# Fitting a helical minibinder to a RusA family endonuclease

How can a small helical protein hold a surface that is part greasy loop and part charged helix? Exposed nonpolar side chains reward close packing, while charged groups give up their water readily only for a suitable partner. This site, on a RusA family crossover junction endodeoxyribonuclease from Caulobacteraceae, poses both problems.

The target sequence: MTTTTSKSANALSAVLPFDPVPSPRPRVAVRGKFPTVYMPTDYMDWKKAVAAYVQDAGLSAPEGLFEAPVALDLVCHVERPKTSKLLYPKPDADNYAKSVMDAFNDSGRLWKDDCQVHDLRVRKRWAEGEPGVSFTLTYET

The starting binder, 83 residues long: SEELKKEFKEVVDYYIGELKKLFNENKGKFDEEDEKYFYEILGEMRKFYEKYKDDDIIIKSAMEYLIQLMELKIEALKELIAQ

Structure prediction before any mutation:
Amino acid sequence: MTTTTSKSANALSAVLPFDPVPSPRPRVAVRGKFPTVYMPTDYMDWKKAVAAYVQDAGLSAPEGLFEAPVALDLVCHVERPKTSKLLYPKPDADNYAKSVMDAFNDSGRLWKDDCQVHDLRVRKRWAEGEPGVSFTLTYET
Amino acid sequence: SEELKKEFKEVVDYYIGELKKLFNENKGKFDEEDEKYFYEILGEMRKFYEKYKDDDIIIKSAMEYLIQLMELKIEALKELIAQ
Repeated sequence: MTTTTSKSANALSAVLPFDPVPSPRPRVAVRGKFPTVYMPTDYMDWKKAVAAYVQDAGLSAPEGLFEAPVALDLVCHVERPKTSKLLYPKPDADNYAKSVMDAFNDSGRLWKDDCQVHDLRVRKRWAEGEPGVSFTLTYET
Repeated sequence: SEELKKEFKEVVDYYIGELKKLFNENKGKFDEEDEKYFYEILGEMRKFYEKYKDDDIIIKSAMEYLIQLMELKIEALKELIAQ
């Protein structure tokens, strides 16, 4: 996978050089014990790193399109665990999409809020090289 | 921002207060292990605040996640108390 940025008047393509992380599911104890807590600091740190990368790489919505409807196309290239025999990453594709969209919200650069996404495509696969997320944003004009 | 940091602290203090209220008003329903988890939750919320309170990129996301998580935990606790 190559790290390439492509820009046009209403579209942006780039690669996030981070092993994809699926959005965690909150859970609670259902027994007669006081509920335990596991704060998701690894996930928060991943989102921060992705959001900072978007800012540092100068990735932003085209002029005047920050609040426009947008289509998002994602390919998640997931690092294969040494012991995995699966033909695909086990975590659900929609959880990978949610984590990237949440990080894009945090970046404050690509859209105002992910409710602007009117078309979403997500694919997941084992990385053949470096793990990462390839994406294309297409803004309506 | 200082406004988001203040808001995040108020959120943390609010949920700490709610947990203290529920725990203290229902002590007869909780054993020693439950008390350990009660103090662990309080400590974990404070650590989470301290870690992200000055992080302009992630602070809003961290605060929103804490709210979502604590609402779920409080509902579960109320169900346990009602047993």

Every structure and verdict here comes from computation, and no affinity has been measured.

The target presents a stretch of loop and strand from P26 to P40, followed by a helix bearing M44, D45, K47 and K48. The binder meets them mainly with its second and third helices. Each variant is made from the reference, the best design so far, and compared with it. Changes always refer to binder residues.

## I41L/F48M/K73M

In the starting binder, I41 touches target F34 and V37, F48 lies against target M39, T41 and M44, and K73 hydrogen-bonds to the target backbone at R27 and T36. Is I41L/K73M, together with F48M, better, worse or the same for binding?

Better, by prediction, and this variant becomes the reference. Binder L41 only grazes the target, M48 settles against target M39 and P40, and M73 against target P35 and T36. Flexible, nonpolar methionines may suit this uneven surface, though no change can be credited separately.

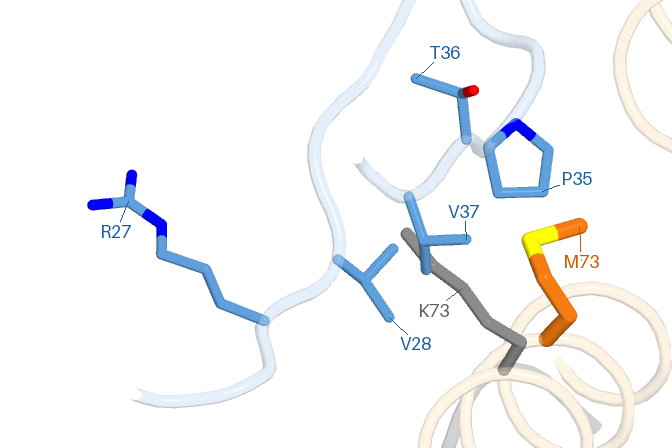
K73M beside target R27, V28, P35, T36 and V37, with the old side chain gray, the new one orange and target residues blue. Dashes in these pictures mark polar contacts in a single prediction; the text goes by what most predictions agree on, which may be fewer bonds.

## M48F

Binder M48 rests on target M39 and P40. Is restoring phenylalanine likely to strengthen binding?

No, it probably weakens it greatly, and no convincing pose emerges. The starting design accommodated this ring, so its cost apparently depends on the changes at binder positions 41 and 73.

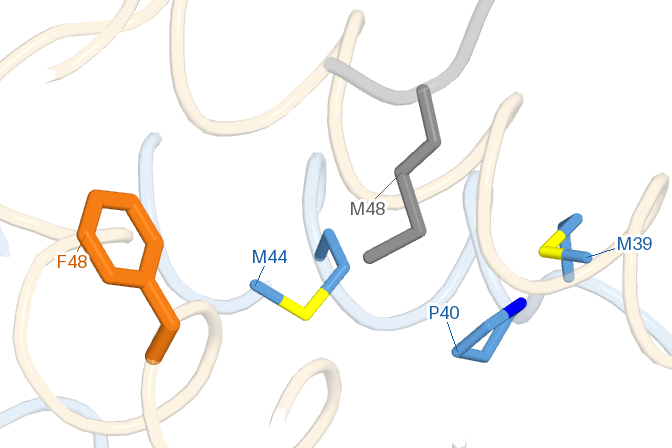
M48F laid onto the earlier pose, near target M39, P40 and M44.

## L69A

Binder L69 touches target P26, V37 and M39. After L69A, does the binder hold on more or less avidly?

Apparently neither; predicted binding looks unchanged, and the reference stands. Alanine reaches only target V37, while binder Y65 gains a hydrogen bond to the backbone of target Y38. Leucine's bulk seems dispensable here.

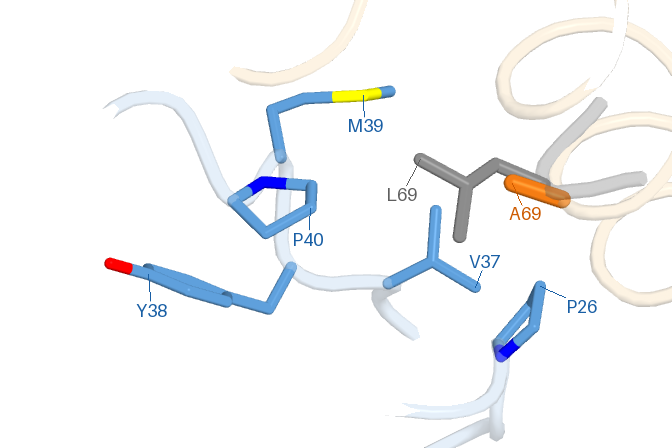
L69A among target P26, V37, Y38, M39 and P40.

## D34G/F38Y/D55S

Binder D34 and F38 both lean on target F34, and binder D55 forms a salt bridge with target K48. Would these three changes strengthen the grip?

No, the modelled grip is far weaker. The binder adopts a different pose, in which the glycine hardly meets target F34, the tyrosine has no lasting contact and the salt bridge is gone. Disturbing both ends of the interface may be too much.

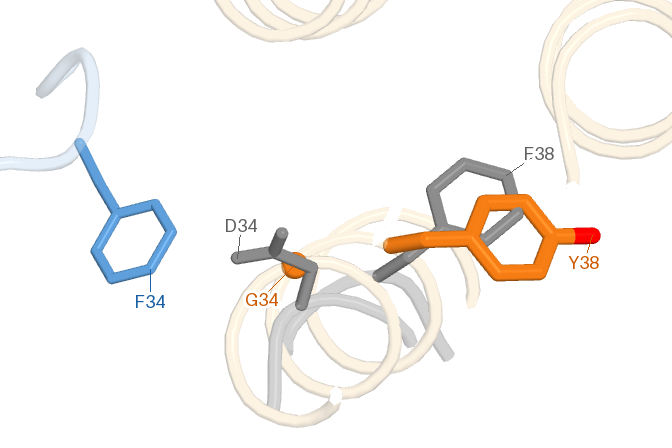
D34G and F38Y near target F34, with the old binder laid onto the new pose.

## K51H/Y52N/L72Q

Binder K51 pairs with target D45. Binder Y52 hydrogen-bonds to target D45 and the T41 backbone while covering M44, and binder L72 touches target P26 and R27. Does this variant come out better, worse or the same?

Far worse, in the prediction. Q72 finds the backbone of target P26, but H51 only brushes target D45 and N52 loses steady contact. Leaving that carboxylate without its partners is a plausible cause.

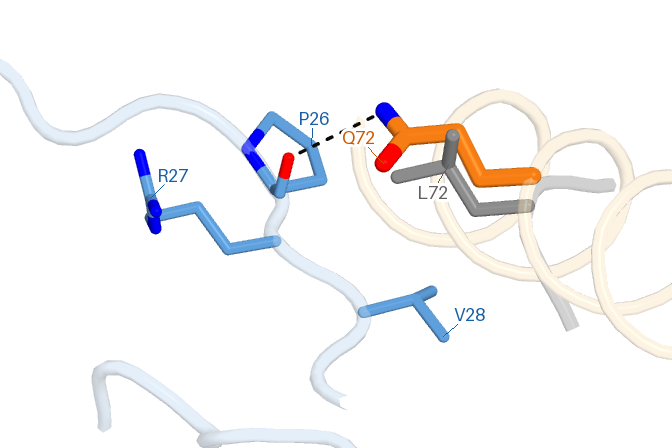
L72Q beside target P26, R27 and V28.

## Y37N

Binder Y37 lies against target R31 and F34. Is Y37N likely to strengthen binding?

No, it is predicted to weaken it. Asparagine keeps the same neighbors, so the contacts alone give no explanation. A small amide presumably offers an arginine and a phenylalanine less than a broad aromatic face does.

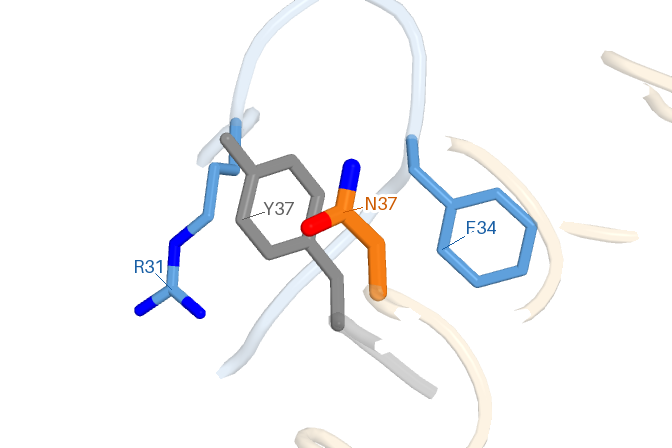
Y37N with target R31 and F34.

## F23V/F38E/L69I

Binder F23 and F38 flank target F34, while binder L69 sits on target P26, V37 and M39. With all three replaced, is binding more or less avid?

Less avid, the model suggests. V23 and E38 still reach target F34, and I69 keeps leucine's partners and adds target R27. Trading aromatic rings for a small side chain and a charge probably makes a poorer pocket for F34, although the changes are not separated.

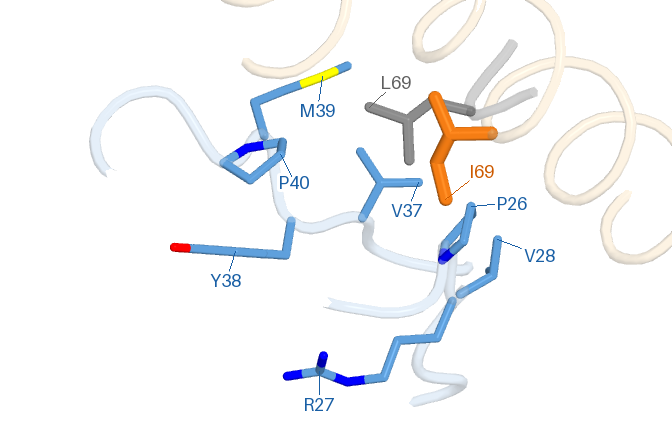
L69I amid target P26, R27, V28, V37, Y38, M39 and P40.

## F38M/Y65K/L72Y

Binder F38 touches target F34, and binder L72 touches target P26 and R27. Binder Y65 lies on target P26 and P40 and hydrogen-bonds to the P24 backbone. Would this combination tighten the hold?

No, the computed hold is much looser. M38 stays on target F34, but K65 shifts to target P40 and M44, and Y72 to target V28. Both leave target P26, and the lysine may also dislike nearby target K47. The blame cannot be apportioned.

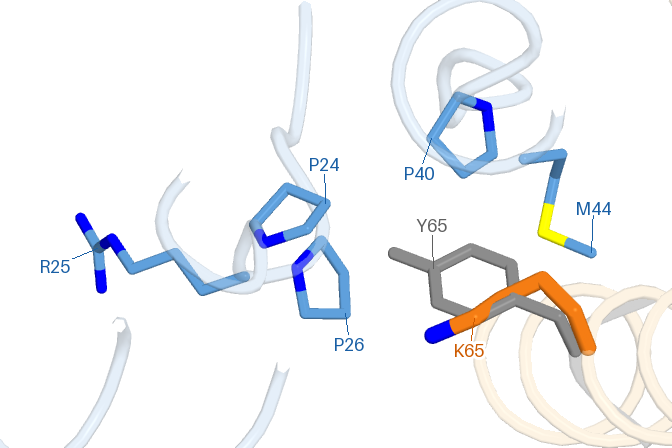
Y65K near target P24, R25, P26, P40 and M44.

## L69I/M73F/K78E

Binder L69 contacts target P26, V37 and M39, binder M73 contacts target P35 and T36, and binder K78 has no regular partner. Is the variant better, worse or the same?

About the same, as predicted, so it is not kept. I69 retains leucine's partners, F73 rests on target F34 and P35, and E78 stays unengaged. Exchanging one nonpolar side chain for another seems tolerable here.

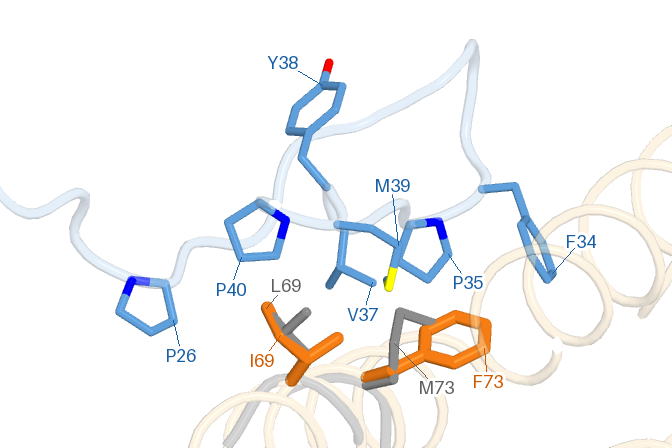
L69I and M73F with target P26, F34, P35, V37, Y38, M39 and P40.

## S61H

Binder S61 hydrogen-bonds to target K47. Is histidine likely to improve binding?

No, a large loss is expected. Yet histidine keeps that bond, adds one to target D106 and touches target D102. These contacts do not explain the loss; perhaps the ring crowds a polar spot sized for serine.

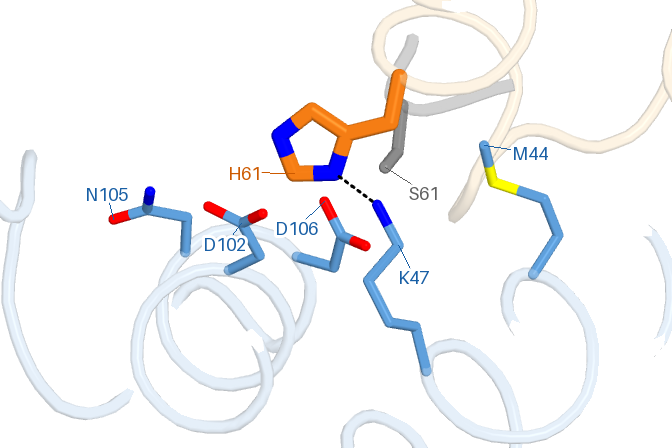
S61H among target M44, K47, D102, N105 and D106.

## I57K

Binder I57, in the loop before the third helix, lies on target K48, A52 and Q55. After I57K, does the binder attach more or less avidly?

Much less avidly, according to the model. Of those partners, lysine keeps only A52. It likely packs less well against the helix and brings an unwelcome positive charge near target K48.

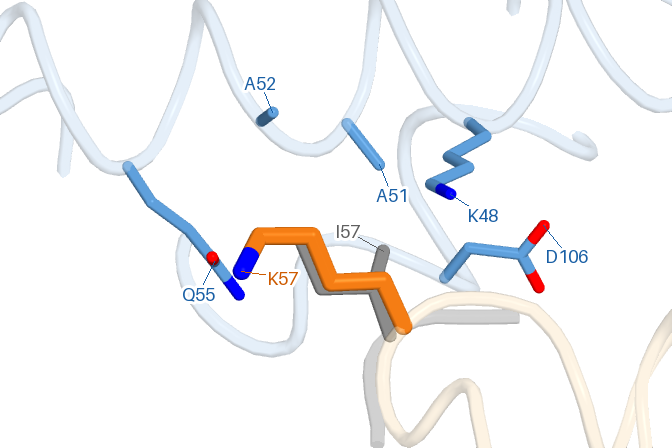
I57K near target K48, A51, A52, Q55 and D106.

## Y52H/S61W/L77W

Binder Y52 engages target T41, M44 and D45, binder S61 bonds to target K47, and binder L77 touches target F34. Would these replacements strengthen the grip?

No, the predicted grip is far weaker, with no reliable pose to inspect. Tryptophan at 61 would fit the crowding suspected for histidine, but either other change could contribute.

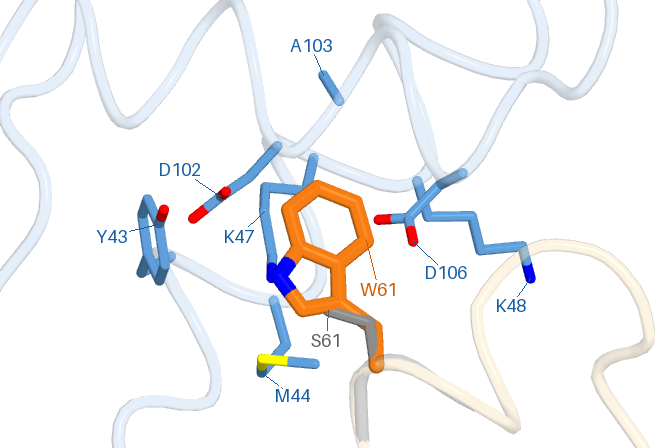
S61W laid onto the earlier pose, with target Y43, M44, K47, K48, D102, A103 and D106.

## D34F/Y37D/Y65F

Binder D34 touches target F34, binder Y37 spans target R31 and F34, and binder Y65 meets target P24, P26 and P40. Is this set better, worse or the same?

Far worse, by computation. The new phenylalanine at binder 34 touches target K33, F34 and P35, but binder F23 and F30 lose target F34. D37 lets go of target R31, and F65 cannot make tyrosine's hydrogen bond. Disruption around target F34 is one likely contributor.

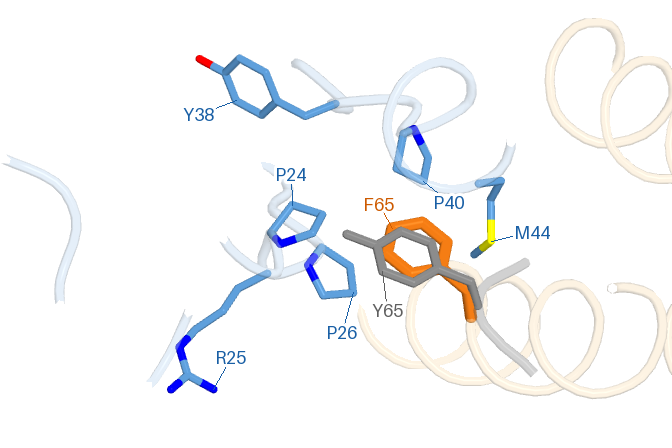
Y65F beside target P24, R25, P26, Y38, P40 and M44.

## Y37Q

Consider binder Y37 again, on target R31 and F34. Is glutamine, a longer amide than asparagine, likely to strengthen binding?

No, it probably weakens it severely. Glutamine touches only target F34, and farther away binder Y52 loses its hydrogen bonds. Both amides fall short, which suggests that the ring matters.

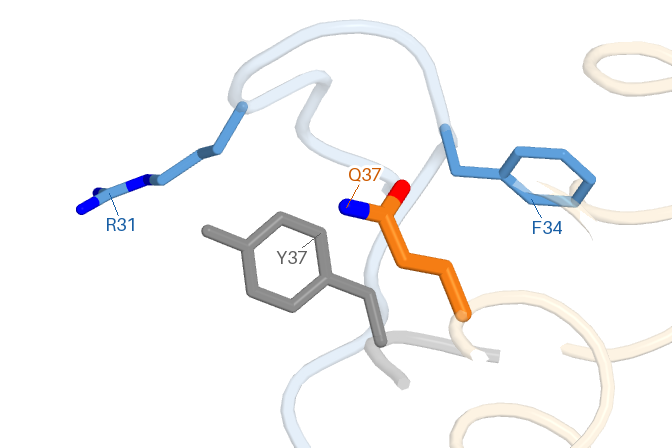
Y37Q with target R31 and F34.

## L69D

Binder L69 faces the nonpolar target residues P26, V37 and M39. With aspartate there, is binding more or less avid?

Less avid, the prediction indicates. Aspartate hydrogen-bonds to target T36 and the V37 backbone, but the salt bridge from binder K51 to target D45 disappears. Since alanine is tolerated, the likely trouble is partly burying a charge, more than losing bulk.

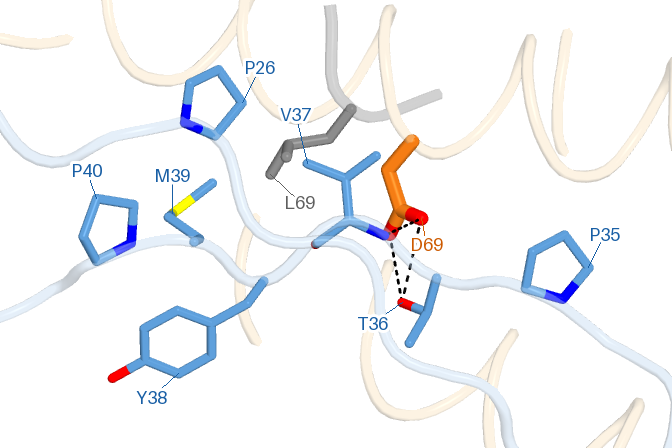
L69D among target P26, P35, T36, V37, Y38, M39 and P40.

## Y52L

Binder Y52 covers target M44 and hydrogen-bonds to target D45 and the T41 backbone. Would leucine give a firmer hold?

No, the modelled hold weakens sharply. Leucine touches target M39 instead and has no hydroxyl to offer. Tyrosine's combination of packing and hydrogen bonding appears important, consistent with the earlier variants carrying asparagine or histidine here.

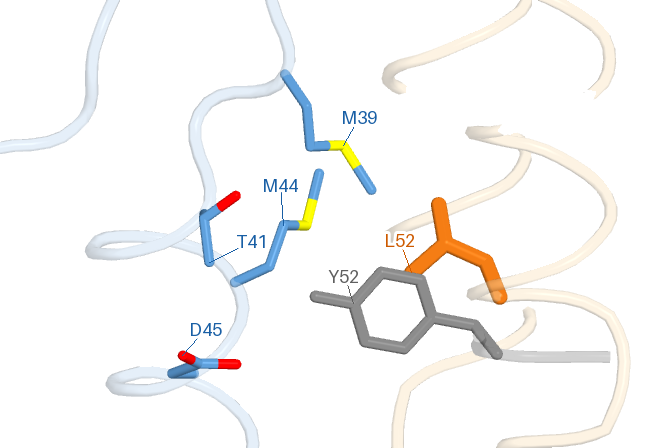
Y52L near target M39, T41, M44 and D45.

## A62I/Y65E/L72G

Binder A62 just grazes target M44, binder Y65 meets target P24, P26 and P40, and binder L72 touches target P26 and R27. Better, worse or the same?

Far worse, the model says. I62 and E65 both lie against target M44, while G72 scarcely reaches target V28. Glycine removes packing and may loosen the helix, and isoleucine may crowd its surroundings, but this variant alone cannot identify the cause.

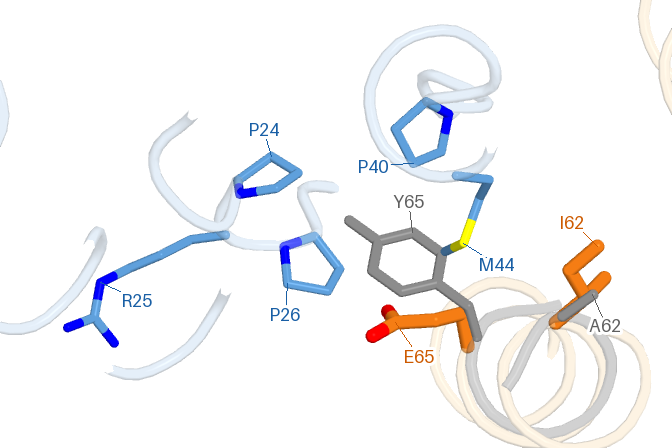
Y65E and A62I with target P24, R25, P26, P40 and M44.

## Y65E

Now only binder Y65 changes, the residue on target P26 and P40 that bonds to the P24 backbone. Is Y65E likely to strengthen binding?

Yes, by prediction, and it becomes the reference. Glutamate leaves the prolines, rests on target M44 and forms a salt bridge with target K47. That pairing, absent from the preceding variant, probably outweighs the lost ring. The earlier decline therefore points to A62I, L72G or both.

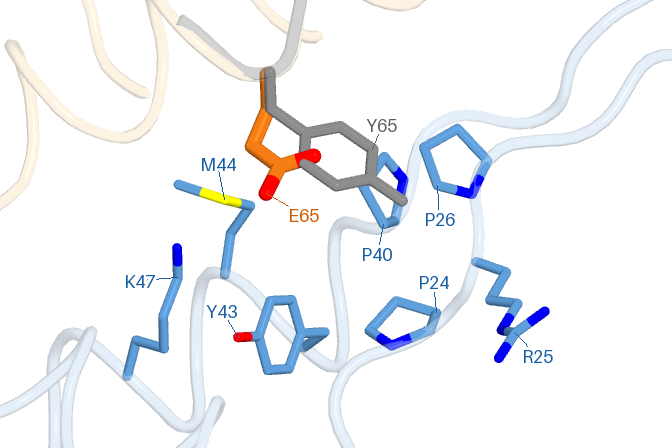
Y65E among target P24, R25, P26, P40, Y43, M44 and K47.

## I58L

Binder I58 nestles among target M44, K47, K48 and D106. After I58L, does the binder hold more or less avidly?

Less avidly, it seems from the model, so isoleucine stays. Leucine loses target D106, and binder E65 slips off target M44. The D106 contact also vanishes harmlessly with L69A, so a subtler misfit from leucine's different branching is the likelier reason.

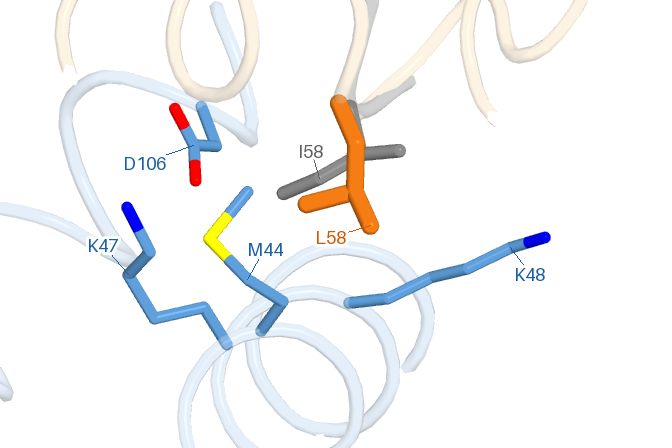
I58L with target M44, K47, K48 and D106.

## What the target asks of a binder

The best design carries I41L/F48M/K73M/Y65E. It is predicted to bind far better than the start, with a confidently modelled interface.

Its sequence: SEELKKEFKEVVDYYIGELKKLFNENKGKFDEEDEKYFYELLGEMRKMYEKYKDDDIIIKSAMEELIQLMELMIEALKELIAQ

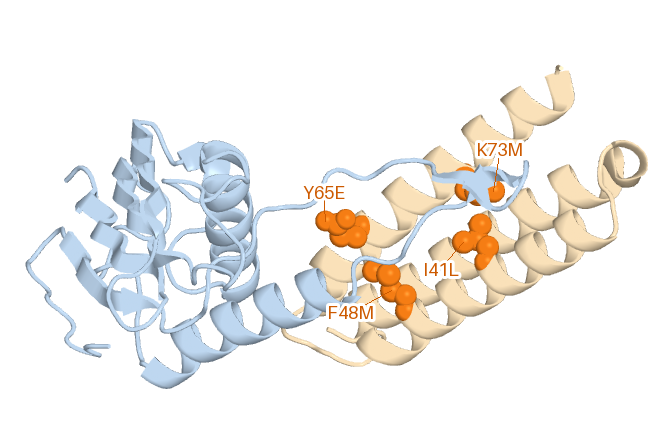
The whole final complex, with the target pale blue, the binder pale orange and side chains that differ from the start as orange spheres.

Around target F34, the predictions favor a largely aromatic cradle of binder F23, F30, Y37 and F38, with the clearest evidence for the ring at 37. Along the target's P35 to P40 stretch they favor nonpolar side chains. Binder 48 prefers methionine to phenylalanine in this setting, 73 appears to accept either, and 69 can be small.

Against the target's helix, the predictions favor precise shape and complementary charge. Binder Y52 and K51 attend to target D45, binder S61 and E65 to target K47, and binder D55 to target K48, while isoleucines at binder 57 and 58 supply close packing.

They disfavor amides at binder 37, leucine at 52 or 58, lysine at 57, a bulky ring at 61 and aspartate at 69. On this target, a new hydrogen bond seems worthwhile only if the side chain also suits the space around it.